A protein surface that mixes exposed hydrocarbon with charged side chains poses a double problem. A binder must cover the nonpolar groups while leaving the neighboring charges either solvated or suitably paired. The target here, a HEPN domain-containing protein from Cyanophyceae, presented such a surface, with aromatic and aliphatic residues scattered among acids and bases across its helices and loops.

Target sequence: MDKAKRTLVQFWLKKSQRDLTAAQKLAQELPDIAIYHCQQAAEKALKGFLVLHDTNPGDTHNINTLVRLASTFKPELAAVLKEAGYLSQYNQTYRYPMESTEDFNPTPGELKKADKLASDVYKNVIDSLPADITGN

The starting design was an 85-residue minibinder with two helices: MSGLSKEEKEKLLKDVKKAEEKFFDKMDELNNALDDIEEELEKSGLDEETKEKLKMLIDEIEDRYMQMAMTMWQFARLVEEIAKQ

Modelled complex:
Amino acid sequence: MDKAKRTLVQFWLKKSQRDLTAAQKLAQELPDIAIYHCQQAAEKALKGFLVLHDTNPGDTHNINTLVRLASTFKPELAAVLKEAGYLSQYNQTYRYPMESTEDFNPTPGELKKADKLASDVYKNVIDSLPADITGN
Amino acid sequence: MSGLSKEEKEKLLKDVKKAEEKFFDKMDELNNALDDIEEELEKSGLDEETKEKLKMLIDEIEDRYMQMAMTMWQFARLVEEIAKQ
Repeated sequence: MDKAKRTLVQFWLKKSQRDLTAAQKLAQELPDIAIYHCQQAAEKALKGFLVLHDTNPGDTHNINTLVRLASTFKPELAAVLKEAGYLSQYNQTYRYPMESTEDFNPTPGELKKADKLASDVYKNVIDSLPADITGN
Repeated sequence: MSGLSKEEKEKLLKDVKKAEEKFFDKMDELNNALDDIEEELEKSGLDEETKEKLKMLIDEIEDRYMQMAMTMWQFARLVEEIAKQ
């Protein structure tokens, strides 16, 4: 694998892990932002996977689209990640002025579901990558 | 491939790979600078919602130049394939 491709994949994975950490840190105080980070974590992990397979994911935020693309390279992801599309509804970019995010705060159960789905996406992506990309 | 000699193909590939290297070096420098800014934001007295808004703008900047980096990488790989013909 060339250096440029390795850098791209590792960047997406690093940012994905940071989103998972942010979701954990913000879960109690800012659950709407925490659940957004869950969606971002899944999106970035899947984008990293697609880059490994020489596929430009573009700027889509739709998790089902990304899972479908990824499953063309690893078919078992379609079944394992079949519920990950649930995360797509939490892809909101905050804008000035801030609108109504407080009216749509996730329940603790919704946040727990989102965290599990995002973690499952990340784990399945990591398990599908060469060891020299994911760690030591 | 019609239109380019072997020597012209090799020079094009060399030049494109050099440009790719330069792009990724500058991207790494920018990534480091943005990481430092995120750390400053985390230590600041700004409220958490404001910090997250600013981090989201940094995420947008990173997403956009990552798209540029992926395009640069695809360009270099296509030139490499052409050079083999």

All structures and effects on binding described here were computed, and none has been tested by experiment.

In the starting model, the binder's first helix lay along the target's N-terminal helix, from A4 to R18. The second spanned the site, with binder E52 near target L26 and I33 at one end, and binder M66, M70 and W73 around target L8 at the other. Each design was made from, and compared with, the best one so far, called the baseline.

## Design 1: E52L and D63W

Together, E52L and D63W were predicted to be damaging. Leucine at binder position 52 still met target I33, but lost the glutamate's contact with L26 and its hydrogen bond to H37. Farther along the second helix, tryptophan reached target W12, D59 and H61, giving up a salt bridge to K47 while removing a like charge near E43. The new contacts may not have repaid the lost polar bonds, although neither mutation could be blamed separately.

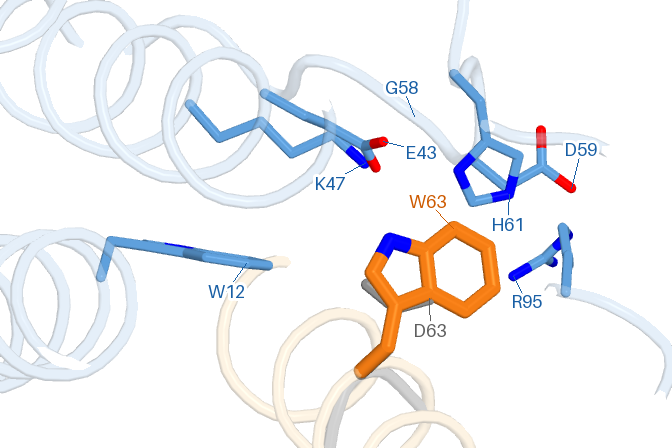
D63W is shown near target W12, E43, K47, D59 and H61, with the old side chain gray, the new one orange and target residues blue. Throughout, dashed lines are the polar contacts of just the one model drawn; the text follows the consensus of the predictions, so the two can differ.

## Design 2: E48L

Predicted affinity increased greatly with E48L. Near the start of the binder's second helix, the glutamate had only grazed target L26, E29 and L30, whereas leucine settled against all three. It probably helped both by covering two exposed leucines and by removing an acid from beside another acid. Binder E52 also gained contact with target L30, and binder E60 paired with target R95. This design became the baseline.

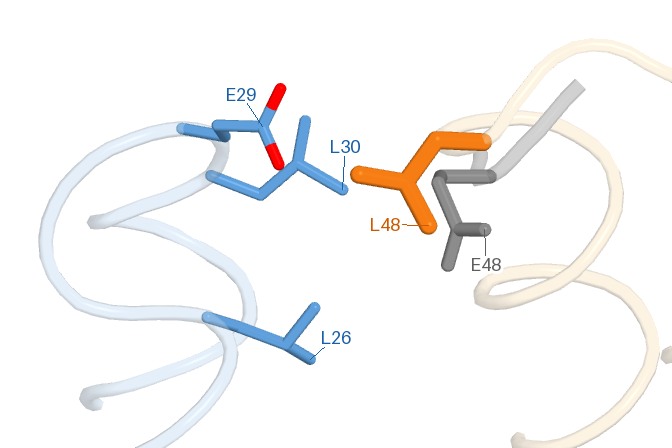
E48L is shown with target L26, E29 and L30.

## Design 3: D35G and D63N

The combination of D35G and D63N was predicted to be neutral. Glycine removed the first helix's salt bridge to target R18, while asparagine replaced a negative charge near target E43 with a hydrogen bond to Q40. A loss and a gain may have cancelled, or both may have been small. Neither mutation was kept.

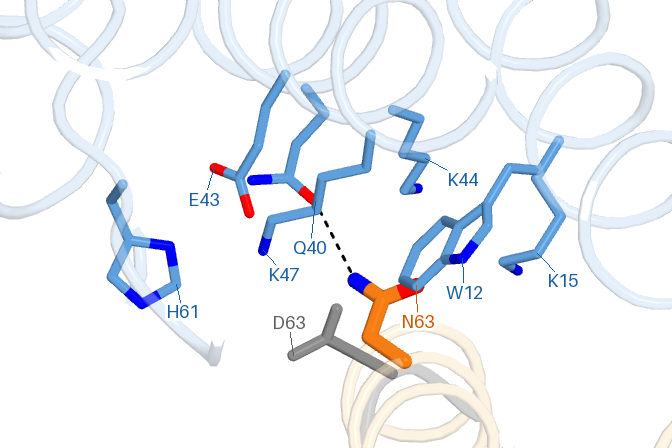
D63N is shown among target residues including Q40, E43, K44 and K47.

## Design 4: M56K and A69G

With M56K and A69G, predicted binding was weaker. Binder M56, in the second helix, had rested against target I33, Y36 and Y94. Lysine retained only Y94 and brought a positive charge close to target R95, a plausible penalty. Binder position 69 remained at the fringe of target L8, but glycine tends to destabilize helices and may have shared the cost.

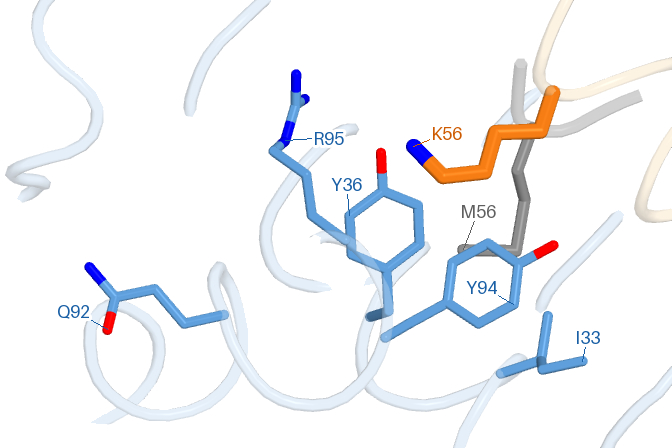
M56K is shown with target I33, Y36, Y94 and R95.

## Design 5: M56F

On its own, M56F was predicted to be deleterious. The ring kept target Y36 but exchanged I33 and Y94 for T93, Y96 and P97. Nearby, binder E52 lost target L30 and I33, and binder E60 lost its salt bridge. Hydrophobicity alone seemed insufficient here, and flexible methionine may have fitted where a rigid ring disturbed its neighbors.

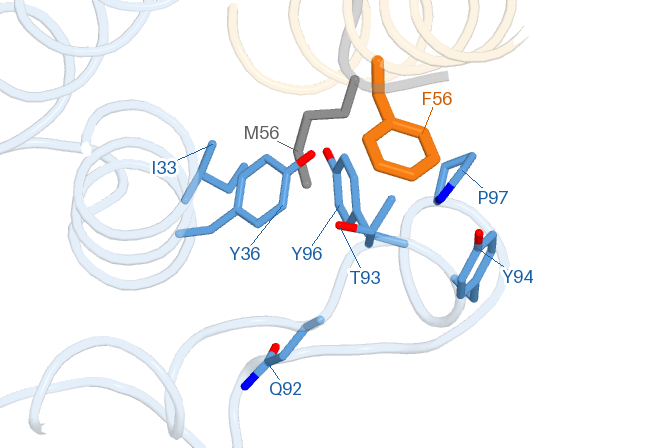
M56F is shown with target I33, Y36 and loop residues including Y94 and P97.

## Design 6: M66S

The modelled interaction became much weaker with M66S. From the middle of the binder's second helix, methionine had contacted target L8, F11 and W12. Serine still met the two aromatic residues but fell short of L8, and binder W73 lost target L8 and V51. A small polar side chain probably left this hydrophobic patch poorly covered.

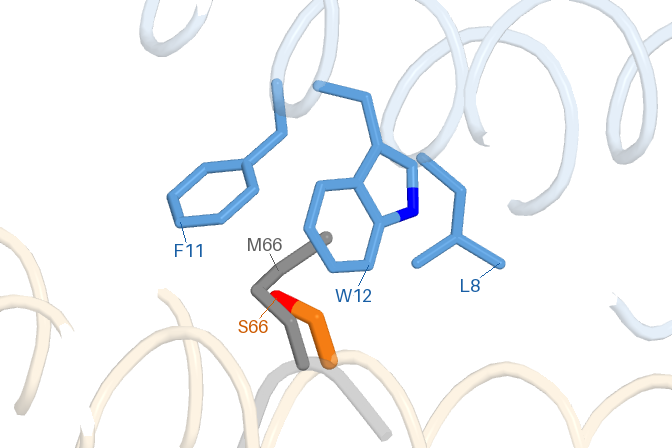
M66S is shown with target L8, F11 and W12.

## Design 7: E52A and R64M

E52A and R64M were predicted to be tolerated, without a gain, and the baseline stood. Alanine preserved contact with target L26 and I33, though not L30, suggesting that binder position 52 did not need a carboxylate. Methionine at binder position 64 removed a positive charge near target R95 but found no lasting partner.

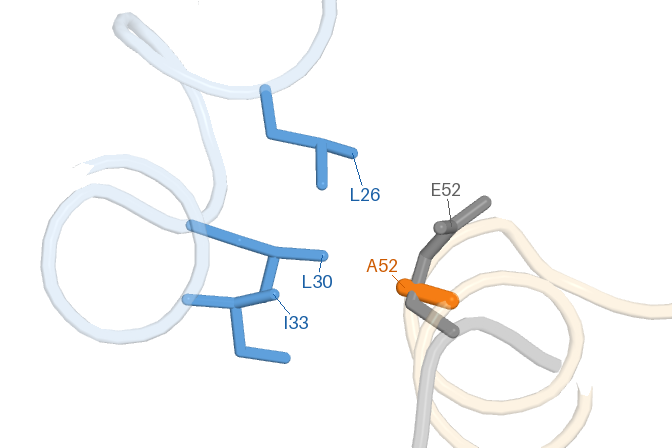
E52A is shown with target L26, L30 and I33.

## Design 8: E60G and E62Q

Predicted affinity hardly changed with E60G and E62Q, which were not retained. Glycine abolished the salt bridge to target R95, and glutamine replaced the one to target K15 with a hydrogen bond. These second-helix ion pairs apparently contributed little, as is common where water competes for the charges.

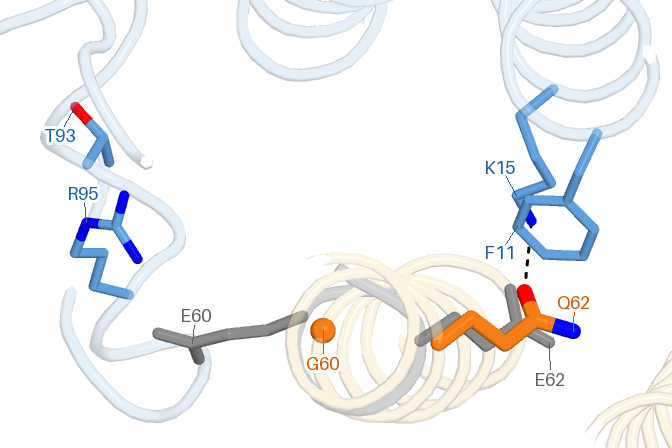
E62Q and E60G are shown with target F11, K15, T93 and R95.

## Design 9: L57F and E62D

Pairing L57F with E62D was predicted to be neutral, leaving the baseline in place. Phenylalanine, like leucine before it, made no persistent target contact, and the shorter acid still formed a salt bridge with target K15. Small rearrangements, including binder M27 replacing N31 against target F11, brought no net benefit.

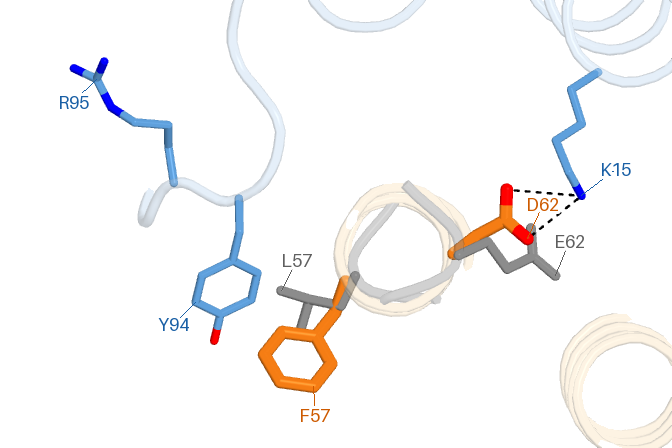
L57F and E62D are shown with target K15, Y94 and R95.

## Design 10: L57M and Y65W

Predicted binding stayed about the same with L57M and Y65W, and both were set aside. Methionine reached P97 in a target loop, whereas tryptophan lost the tyrosine's contact with target F11. Charge pairs also shifted, as binder D63 engaged target K15 and K44 while binder D35 released target R18. The exchanges may have roughly balanced.

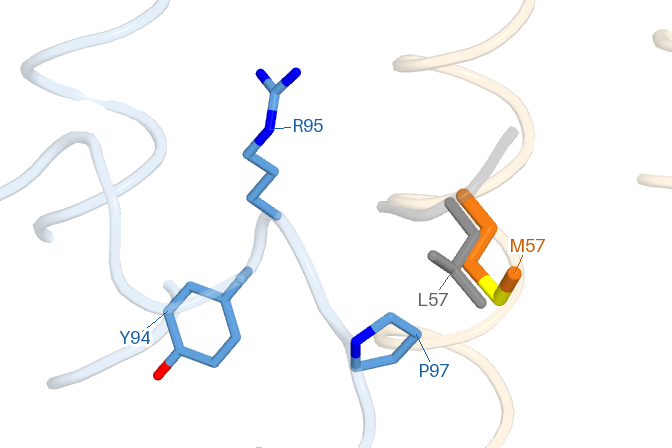
L57M is shown with target Y94, R95 and P97.

## Design 11: E60K and M70I

The mutations E60K and M70I were predicted to be tolerated but did not displace the baseline. Reversing the charge at binder position 60 broke the salt bridge to target R95, again suggesting that it was dispensable. Isoleucine at binder position 70 lost target W12 but kept L8, V51, N56 and P57, so a branched hydrophobe seemed adequate there.

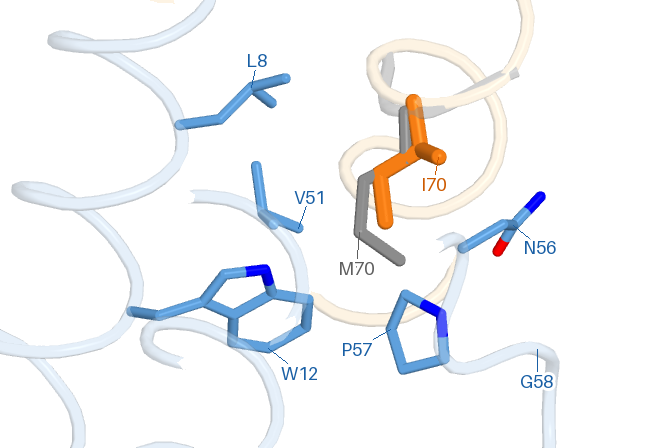
M70I is shown with target L8, W12, V51, N56 and P57.

## Design 12: E52P and M66I

Predicted affinity decreased with E52P and M66I. Both positions kept their target partners, so their own contacts did not explain the result. Proline lacks the amide hydrogen used in helical bonding and may have distorted the second helix, consistent with binder L48 losing target L26 and binder E49 losing target L30. A poorer fit of isoleucine at binder position 66 could not be excluded.

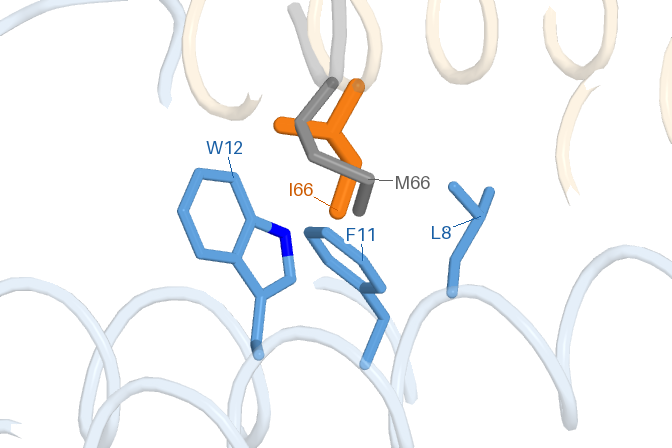
M66I is shown with target L8, F11 and W12.

## Design 13: F24T and T71L

Combining F24T and T71L was predicted to be damaging. On the binder's first helix, phenylalanine had spanned target A4, T7 and L8, of which threonine reached only T7. Binder position 71 stayed marginal to target N56, while binder M70 lost target L8, W12 and P57. Reduced nonpolar coverage was a likely cause, although the two mutations were not separated.

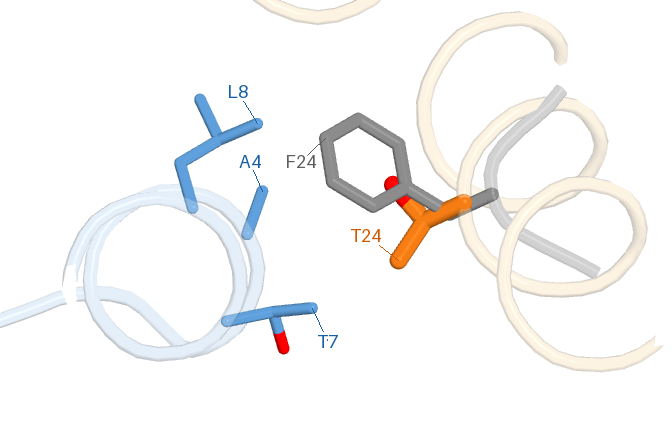
F24T is shown with target A4, T7 and L8.

## Design 14: N31M and E49R

N31M with E49R was predicted to be beneficial. Methionine offered target F11 a less polar neighbor on the binder's first helix. On the second, arginine kept contact with target L30 and turned a like-charge approach to target D32 into a salt bridge. Binder D63 also engaged target W12, K15 and K44, although binder M70 lost target W12 and P57. Either mutation could have supplied the gain, and both joined E48L in the baseline.

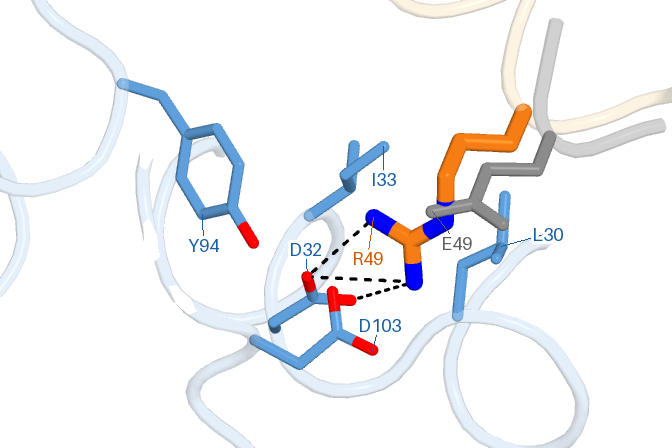
E49R is shown with target L30, D32, I33, Y94 and D103.

## Design 15: D28I and Q67N

The modelled interaction grew stronger with D28I and Q67N. Aspartate on the binder's first helix had only skimmed target F11, whereas isoleucine lay against it, a better chemical match for an aromatic ring. The shorter amide at binder position 67 drew back from target D59, and binder R49 gained a hydrogen bond to target T101. Covering F11 was a reasonable explanation, but the credit belonged to the pair, and both entered the baseline.

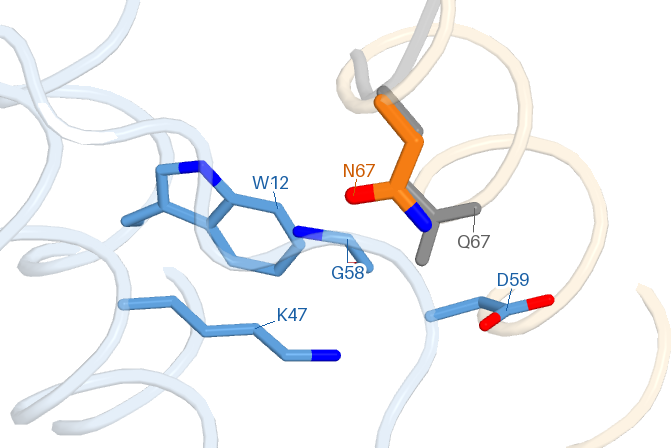
Q67N is shown with target W12, K47, G58 and D59.

## Design 16: D63N

Made alone, D63N was predicted to be neutral and was not adopted. Asparagine stayed against target W12 and traded salt bridges with target K15 and K44 for a hydrogen bond to K15. Even between two lysines, a formal charge at this binder position appeared unnecessary.

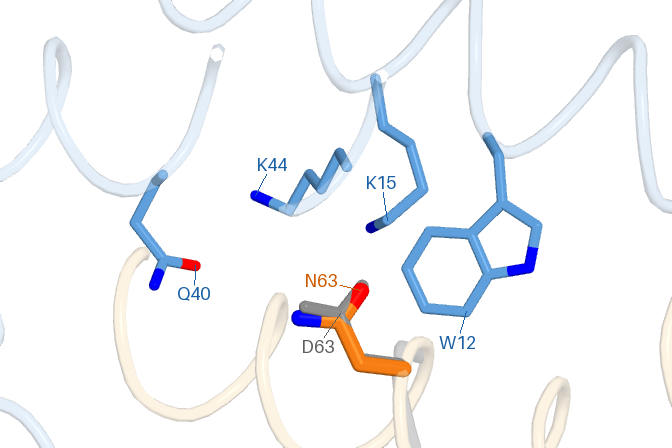
D63N is shown with target W12, K15, Q40 and K44.

## Design 17: A83V

A83V left predicted affinity essentially unchanged and was not kept. The position lay near the binder's C-terminus, where neither alanine nor valine made sustained contact with the target.

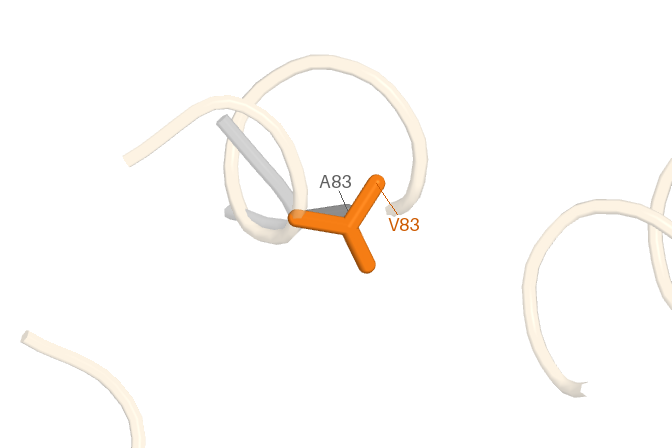
A83V is shown, with no target residue close enough to be drawn.

## Design 18: D35N and L48F

D35N and L48F were predicted to be tolerated, with no advantage over the baseline. Binder D35 had by now only a glancing contact with target R18, leaving little for asparagine to lose. Phenylalanine covered target L26, E29 and L30 as leucine had, although binder R49 lost its bonds to target T101 and E102. The patch seemed to accept either hydrophobe without rewarding extra bulk.

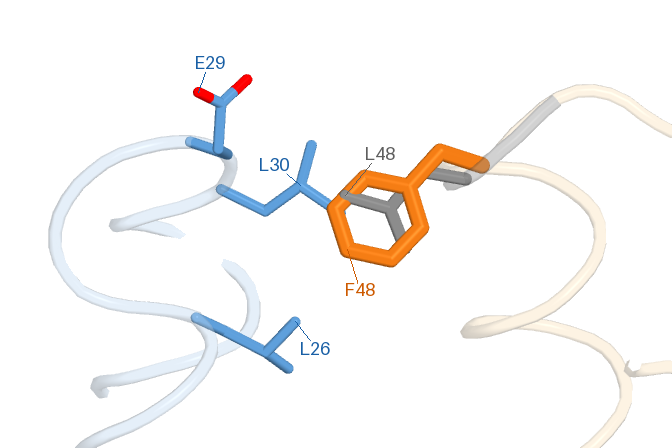
L48F is shown with target L26, E29 and L30.

## The resulting interface

Design 15 was the best overall, with predicted binding far stronger than at the start. It carried D28I, N31M, E48L, E49R and Q67N.

Final sequence: MSGLSKEEKEKLLKDVKKAEEKFFDKMIELMNALDDIEEELEKSGLDLRTKEKLKMLIDEIEDRYMNMAMTMWQFARLVEEIAKQ

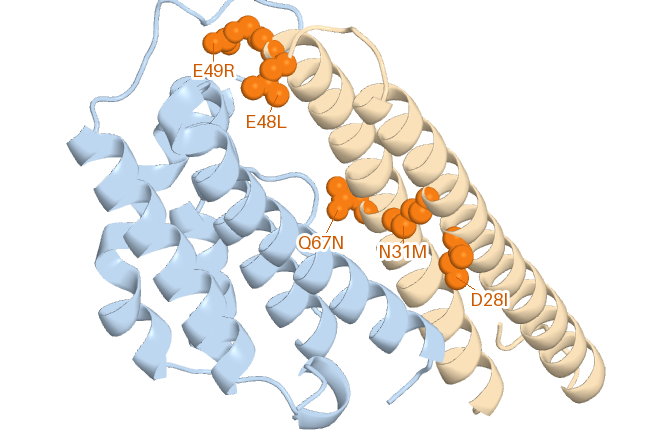
The whole final complex is shown with the target pale blue, the binder pale orange and the side chains that differ from the start as orange spheres.

The final interface was modelled with confidence, and the predictions favored a binder that covered two separate hydrophobic regions. Around target L8, F11 and W12, they favored a substantial nonpolar side chain at binder position 66, supported by F24 and by methionine or isoleucine at 70. Binder I28 and M31 added nonpolar surface against target F11, though each was assessed only with another mutation. Around target L26 and L30, they favored leucine or phenylalanine over glutamate at binder position 48. Close by, flexible binder M56 suited target Y36, and binder R49, also introduced in a pair, complemented target D32 and E102.

Charges at binder positions 35, 60, 62, 63 and 64 appeared replaceable. The predictions argued most clearly against a small polar residue at 66, an acid at 48 and a rigid ring at 56. Paired mutations gave less direct warnings against lysine at 56, proline at 52, tryptophan at 63 and a small residue at 24.